Our target is the head decoration protein: MSKNKIYTSTDQRIFQGNFPIETNALTLQTKVEAGDIVALSTGKKFGKYDGTTYSDVYGVAYETTENAGQTVVILTGGLVKNFVKFNGKEEELTIALRKIGIFIK

Our starting binder is this nanobody, numbered sequentially along the chain: EVQLVESGGGLVQAGGSLRLSCAASGFTVSNYVMGWYRQAPGKQRVVVASILPNGNTPYPDSVKGRFTISRDNAKNTVYLQMNSLKPEDTAVYYCAKTEFVGGLLIQHWGQGTQVTVSS

Structure prediction before any mutation:
């Protein structure tokens, strides 16, 4: 009897608490890494938060992408702090995320 | 017990096509976000296609129009049709199941299948 291989699983805690988790596929103008904040531009395009072109916080990417295009973005939920890439702006971005239903834990 | 068995990789000439399969057991594929990821040597593993429970199929621009993810719920199998292959598509391709359970993201990965595109 041959054994089928059990494939690896990762148990990565990125959510905390009981707040509903919502995601959606969005078209991004930039690539992102898992944990990057996704934001709108004034032209209503999505991209990686940079505090200038993409500054209107909208969600958090949970996938790493190689280029622009569609990817799944977390829109609501409690997120573990160490998952999110704040790039030195943790306080202000935590406030912005909370206003859209993403609670940093 | 969750199992993901990938197949369909191989060596192909540029411009050619391959169809990857991911046979799943221990869960129903239509209930989860299923995805194909690839990892070239020295690079991060990146998503190339996803299929959501509602049927939505997001793609990054690098593969949009060339790759198509689909699922056959009767066979509990997820596919990646890869057309117009380029040398930069050379990578190990992984099938993954993603679920959100309480405060956890849990991903289950297949073993991977090598795709090599020669010029």
């Amino acid at each position: 009897m041959s054994k089928n291989k059990i494939y690896t699983s990762t148990d990565q805690r990125i959510f905390q608490g009981n707040f509903p988790i919502e995601t959606n596929a969005l078209t991004l103008q930039t690539k992102v890494e898992a944990g990057d904040i996704v934001a709108l531009s004034t032209g209503k395009k999505f991209g990686k938060y940079d505090g200038t072109t993409y500054s209107d916080v909208y969600g958090v990417a949970y996938e790493t992408t190689e280029n622009a295009g569609q990817t799944v973005v977390i829109l609501t939920g409690g997120l573990v702090k160490n998952f999110v890439k704040f790039n030195g702006k943790e306080e202000e971005l935590t406030i912005a995320l909370r206003k859209i239903g993403i609670f940093i834990k | 017990e969750v199992q993901l068995v990938e197949s369909g990789g191989g060596l192909v000439q540029a411009g050619g096509s391959l169809r990857l399969s991911c046979a799943a057991s221990g869960f129903t594929v239509s209930n989860y976000v299923m995805g194909w990821y690839r990892q070239a040597p020295g690079k991060q593993r990146v998503v190339v296609a996803s299929i959501l429970p509602n049927g939505n199929t997001p793609y990054p621009d690098s593969v949009k129009g060339r790759f198509t993810i689909s699922r056959d719920n009767a066979k509990n199998t997820v596919y990646l049709q890869m057309n117009s292959l380029k040398p930069e598509d050379t990578a190990v391709y992984y099938c993954a199941k993603t679920e959100f359970v309480g405060g956890l993201l849990i991903q289950h990965w297949g073993q991977g299948t090598q795709v090599t595109v020669s010029s």

Every structure and outcome here comes from a computer prediction, and none has been checked by experiment.

## Mutant 1: position 58

We begin in the binder's CDR2 with P to H at position 58, a variant expected to bind far more weakly than the parent sequence. The proline rests against the target's A25 and Q70, whereas histidine leaves us without a reliable model of the complex. A larger, polar ring may fit this spot poorly. We keep proline.

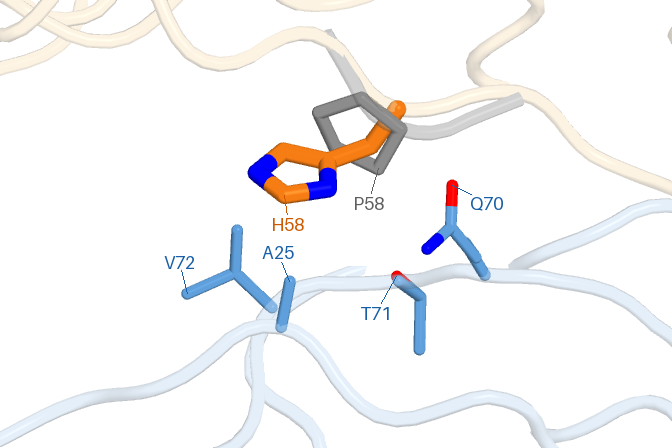
Here is P to H at position 58, with the old side chain gray, the new one orange, and target residues A25, Q70, T71 and V72 blue. Only one of the repeated predictions is pictured each time, with dashes for its possible hydrogen bonds; the discussion ignores those that don't recur across predictions.

## Mutant 2: position 50

When we change S to D at position 50, also in CDR2, predicted affinity is about the same. Serine only grazes the target's E63, and aspartate puts a negative charge beside that glutamate. You might expect repulsion, but small contact changes elsewhere may compensate. With nothing gained, serine stays.

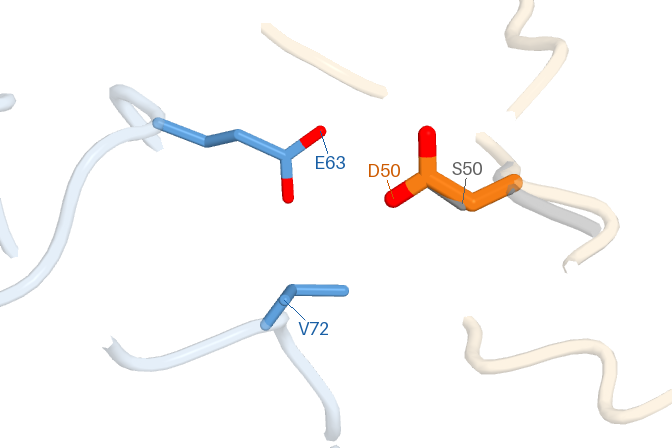
This is S to D at position 50, beside target E63 and V72.

## Mutant 3: position 58

The binder with P to F at position 58 is predicted to fall far short of the parent sequence. Proline's fit against target A25 and Q70 gives way to an uncertain placement. Since phenylalanine is nonpolar, histidine's polarity is unlikely to be the whole story.

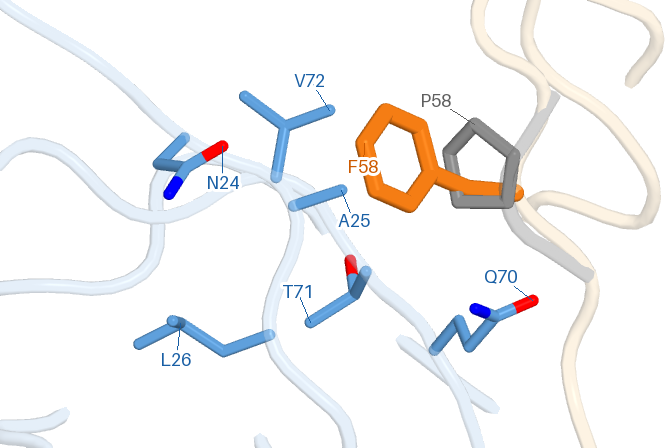
We see P to F at position 58 laid onto the parent's pose, near target A25, Q70 and T71.

## Mutant 4: position 105

Now CDR3, and L to T at position 105, modelled against the target: a large loss in affinity. Leucine lies against target I14 and Y62 while its backbone hydrogen-bonds to Q12. With threonine, no convincing arrangement emerges, perhaps because a short, polar side chain cannot cover that hydrophobic patch.

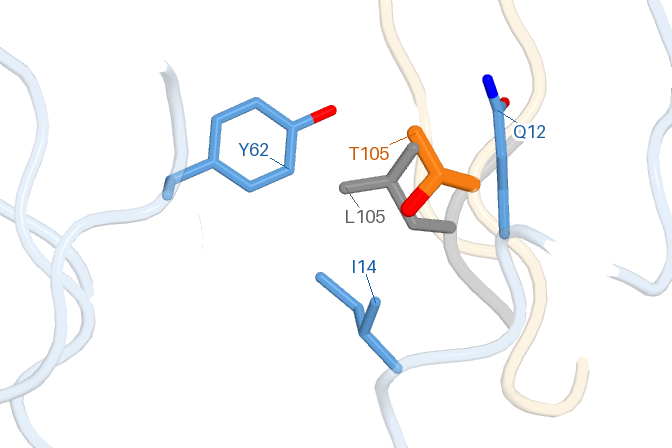
Here L to T at position 105 appears with target Q12, I14 and Y62.

## Mutant 5: position 59

Following Y to H at position 59, in CDR2, the complex shows essentially unchanged predicted binding. Both residues hydrogen-bond to target Q70 through their backbone, which probably explains why either ring will do. We stay with tyrosine.

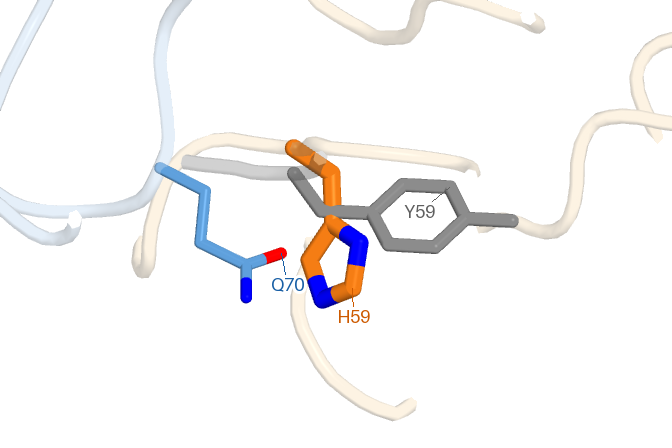
This is Y to H at position 59, beside target Q70.

## Mutant 6: position 100

The variant with F to H at position 100 is expected to bind much more weakly than the parent sequence. This CDR3 phenylalanine nestles against two target aromatics, F15 and Y62. Histidine keeps a ring, yet the binder can no longer be placed with confidence, suggesting that hydrophobic character matters here.

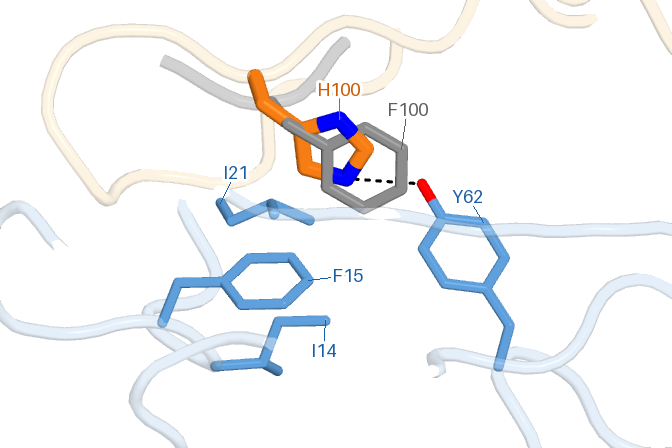
We see F to H at position 100 among target I14, F15, I21 and Y62.

## Mutant 7: position 105

When we change L to Y at position 105, computed affinity drops. Leucine's contacts with target I14 and Y62 give way to a poorly defined complex. Tyrosine costs less than threonine, possibly because its ring retains some hydrophobic surface, but leucine remains our choice.

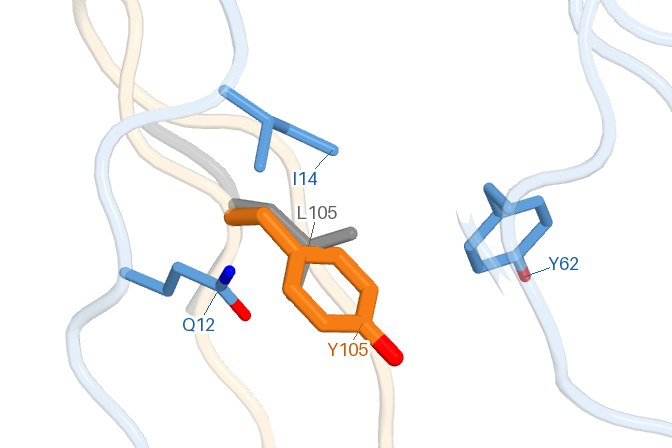
Here is L to Y at position 105, with target Q12, I14 and Y62.

## Mutant 8: position 100

The binder with F to E at position 100 underperforms the parent sequence in the prediction. We trade a ring touching target F15 and Y62 for a carboxylate, and get no dependable pose. Burying a charge is probably costly, although the contacts don't tell us why glutamate fares less badly than histidine.

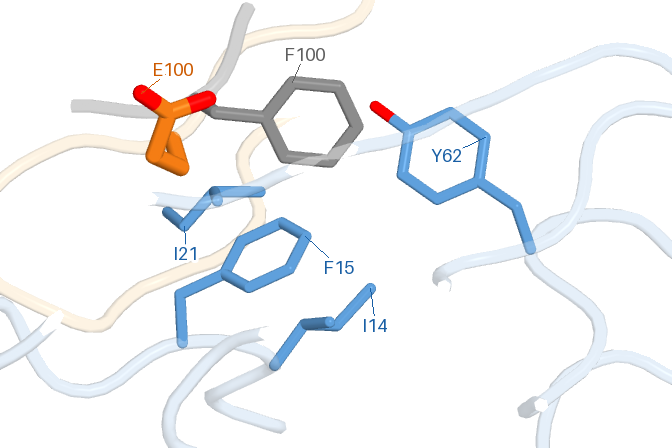
This view shows F to E at position 100, with target I14, F15, I21 and Y62.

## Mutant 9: position 58

Next, P to Y at position 58, modelled against the target: a steep loss in affinity. Once again a bulky ring replaces the compact contact with target A25 and Q70, and the binding arrangement becomes unclear. Crowding could be responsible, as could losing proline's restraint on the backbone.

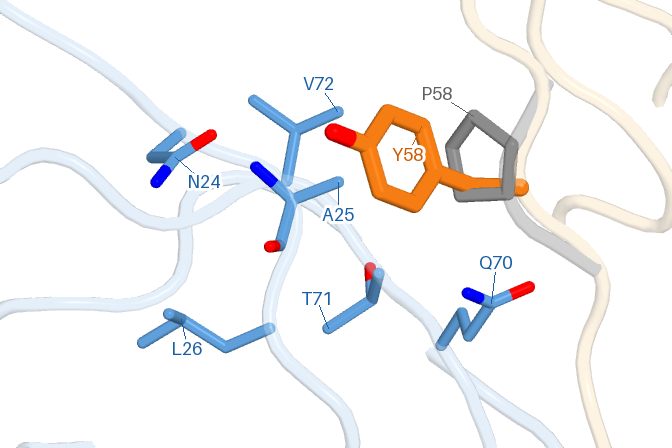
Here P to Y at position 58 is laid onto the parent's pose, near target A25, Q70 and T71.

## Mutant 10: position 106

Following I to V at position 106, in CDR3, the complex shows improved predicted binding. Isoleucine only brushes target T10 and D11, and valine, one carbon smaller, makes no consistent contact. But the whole binder shifts. Its V33 now meets target Y62, its Q44 meets T64, and its L52 meets N24, while hydrogen bonds from binder Y37 to target E63 and from the binder's S62 backbone to N67 disappear.

Notice also that binder F100 leaves target F15 and sits among I21, Y62, I74, L79 and F83. The benefit presumably comes from this repositioning, though why valine prompts it is unclear. This mutant becomes the parent sequence.

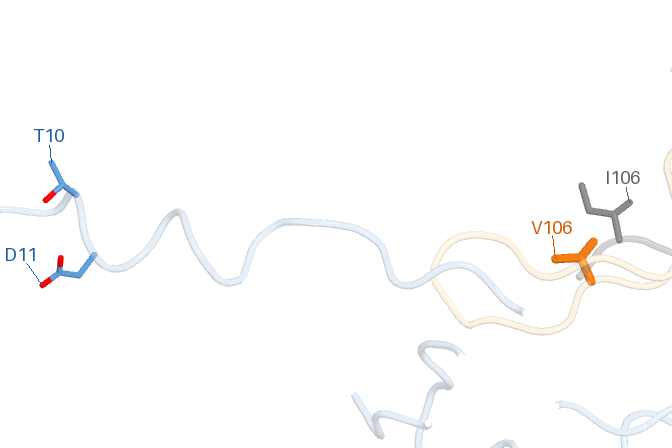
We see I to V at position 106, near target T10 and D11.

## Mutant 11: position 103

The variant with G to H at position 103 is expected to bind far more weakly than our new parent sequence. This CDR3 glycine forms a backbone hydrogen bond with target V80. Histidine instead bonds to target R13 and the F15 backbone, lying against both and Q16. As the pose moves, binder V33, Q44 and L52 lose their contacts with target Y62, T64 and V72. The new interactions apparently cannot repay that loss, so glycine stays.

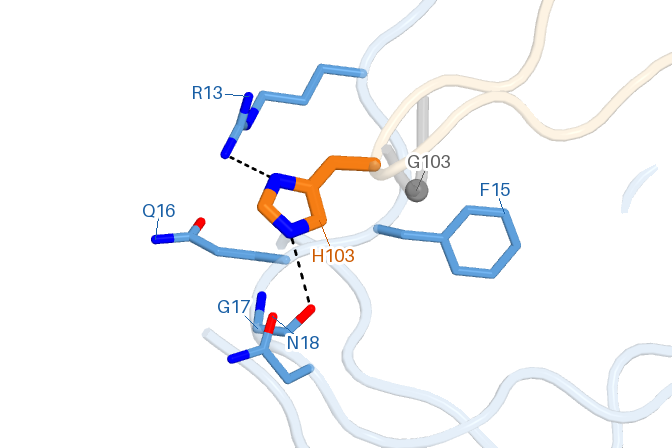
This is G to H at position 103, with the old binder laid onto the new pose near target R13, F15 and Q16.

## Mutant 12: position 58

When we change P to V at position 58, predicted affinity falls sharply. Proline now touches target A25, Q70 and T71, while valine yields no trustworthy pose. Valine is small and nonpolar, so bulk alone cannot account for this position. All four replacements point toward proline's particular shape and rigidity.

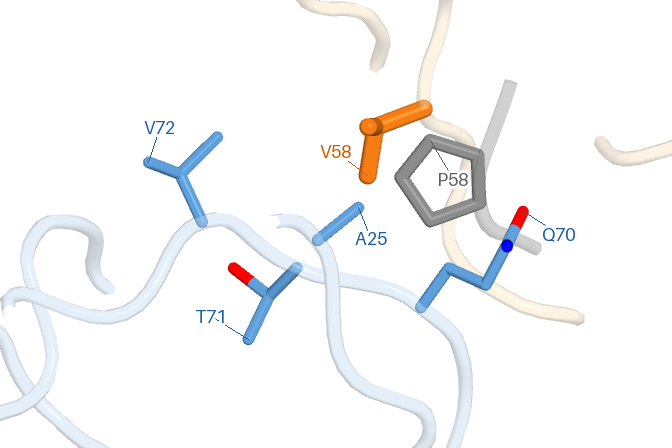
Here is P to V at position 58, with target A25, Q70, T71 and V72.

## Mutant 13: position 100

The binder with F to I at position 100 is predicted to outbind the parent sequence. Isoleucine keeps the contacts with target I21, Y62, I74 and L79, giving up F83. Binder L105 gains contact with target Y62, although binder N56 and D61 lose hydrogen bonds to target N24 and N67. Unlike histidine and glutamate, tried in the earlier pose, isoleucine is fully nonpolar, and its branched shape may suit this patch better than a ring. We carry it forward alongside V106.

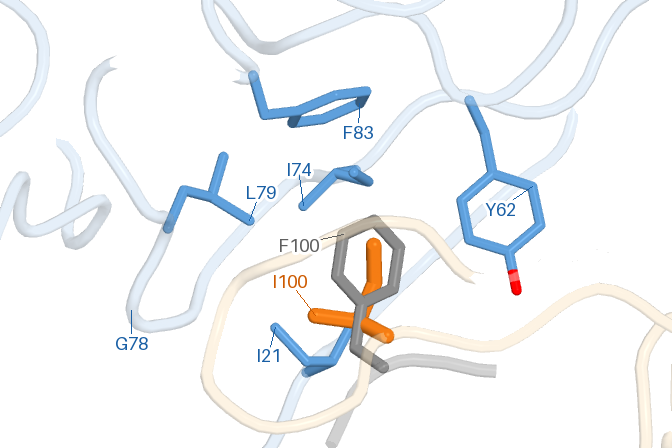
We see F to I at position 100 among target I21, Y62, I74, L79 and F83.

## Mutant 14: position 33

Turning to CDR1, we model V to I at position 33: a large loss in predicted affinity. Valine sits against target Y62, but the larger isoleucine hardly reaches it in a shifted pose. Some framework hydrogen bonds return, while binder S50 loses its bond to target E63, and binder L52 and P58 part from V72 and T71. The extra carbon may disturb a close fit. We keep valine.

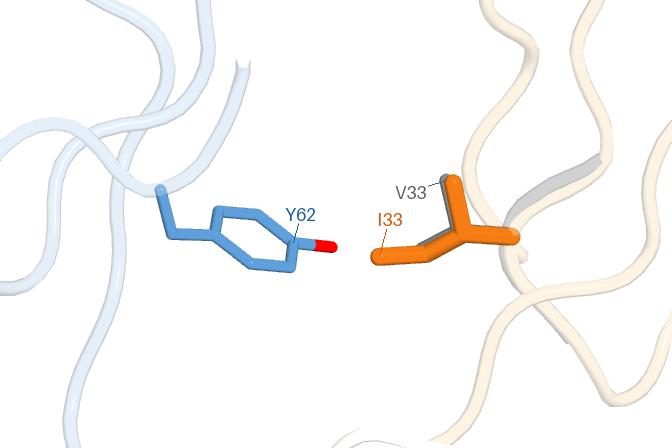
This is V to I at position 33, with the old binder laid onto the new pose beside target Y62.

## Mutant 15: position 57

Following T to N at position 57, in CDR2, the complex shows severely impaired predicted binding. Threonine only skims target Q70, yet asparagine leaves the binder's placement unresolved. Direct contacts don't explain this; perhaps threonine helps shape the backbone next to binder P58. We leave it in place.

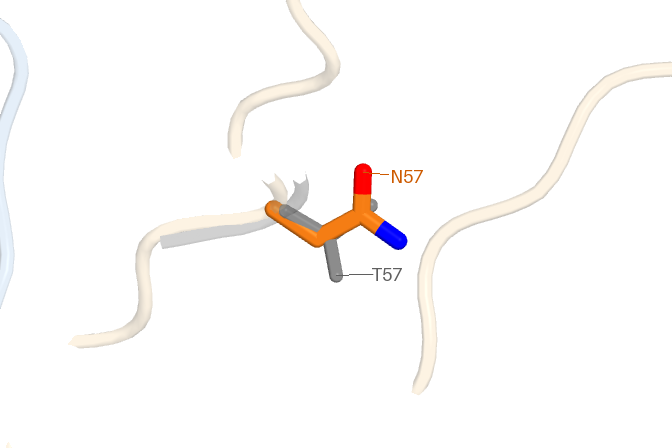
Here T to N at position 57 is laid onto the parent's pose, with no target residue close enough to draw.

## Mutant 16: position 29

The variant with V to S at position 29 is expected to bind on par with the parent sequence. Neither residue at this CDR1 position makes a lasting contact with the target, which fits the neutral result. Valine stays.

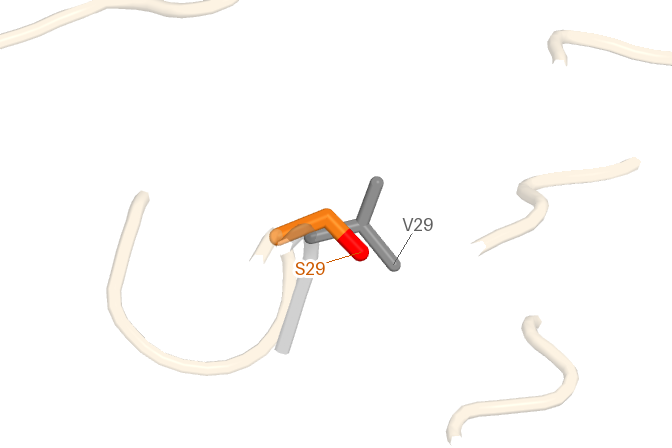
This is V to S at position 29, with no target residue near enough to show.

## What the predictions favor

Our best design combines I to V at position 106 with F to I at position 100. It is predicted to bind far better than the start, with a confidently modelled interface.

Here is its sequence: EVQLVESGGGLVQAGGSLRLSCAASGFTVSNYVMGWYRQAPGKQRVVVASILPNGNTPYPDSVKGRFTISRDNAKNTVYLQMNSLKPEDTAVYYCAKTEIVGGLLVQHWGQGTQVTVSS

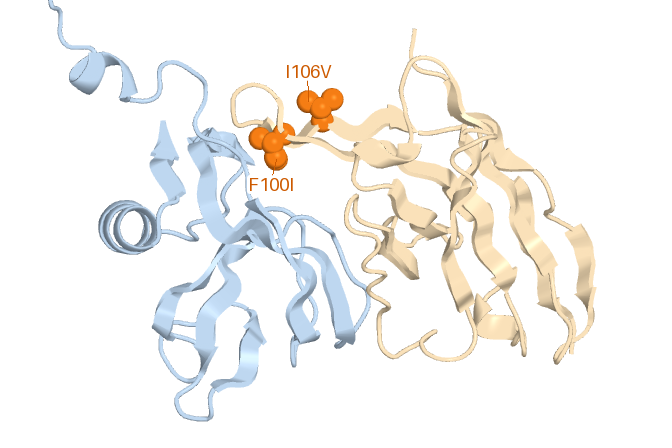
The whole complex shows the target in pale blue, the binder in pale orange, and the substituted side chains, I100 and V106, as orange spheres.

So what does this target want? The predictions favor nonpolar side chains around its Y62: a compact valine at binder position 33, isoleucine at 100 reaching target I21, I74 and L79, and leucine at 105 reaching F83. They also favor glycine at 103, paired with the target's V80 backbone, and valine at 106, which seems to act indirectly.

Along the target's stretch from E63 to V72, they favor proline at binder position 58, with threonine beside it. Binder V47, Y59 and D61 supply backbone hydrogen bonds there, S50 and S62 add polar contacts, and R38 forms a salt bridge with target E66, though of these only positions 50 and 59 are tested.

The substitutions tried at 29, 50 and 59 make little difference. What the predictions advise against is polar or charged groups at 100, threonine or tyrosine at 105, extra bulk at 33 or 103, asparagine at 57, and giving up the proline at 58.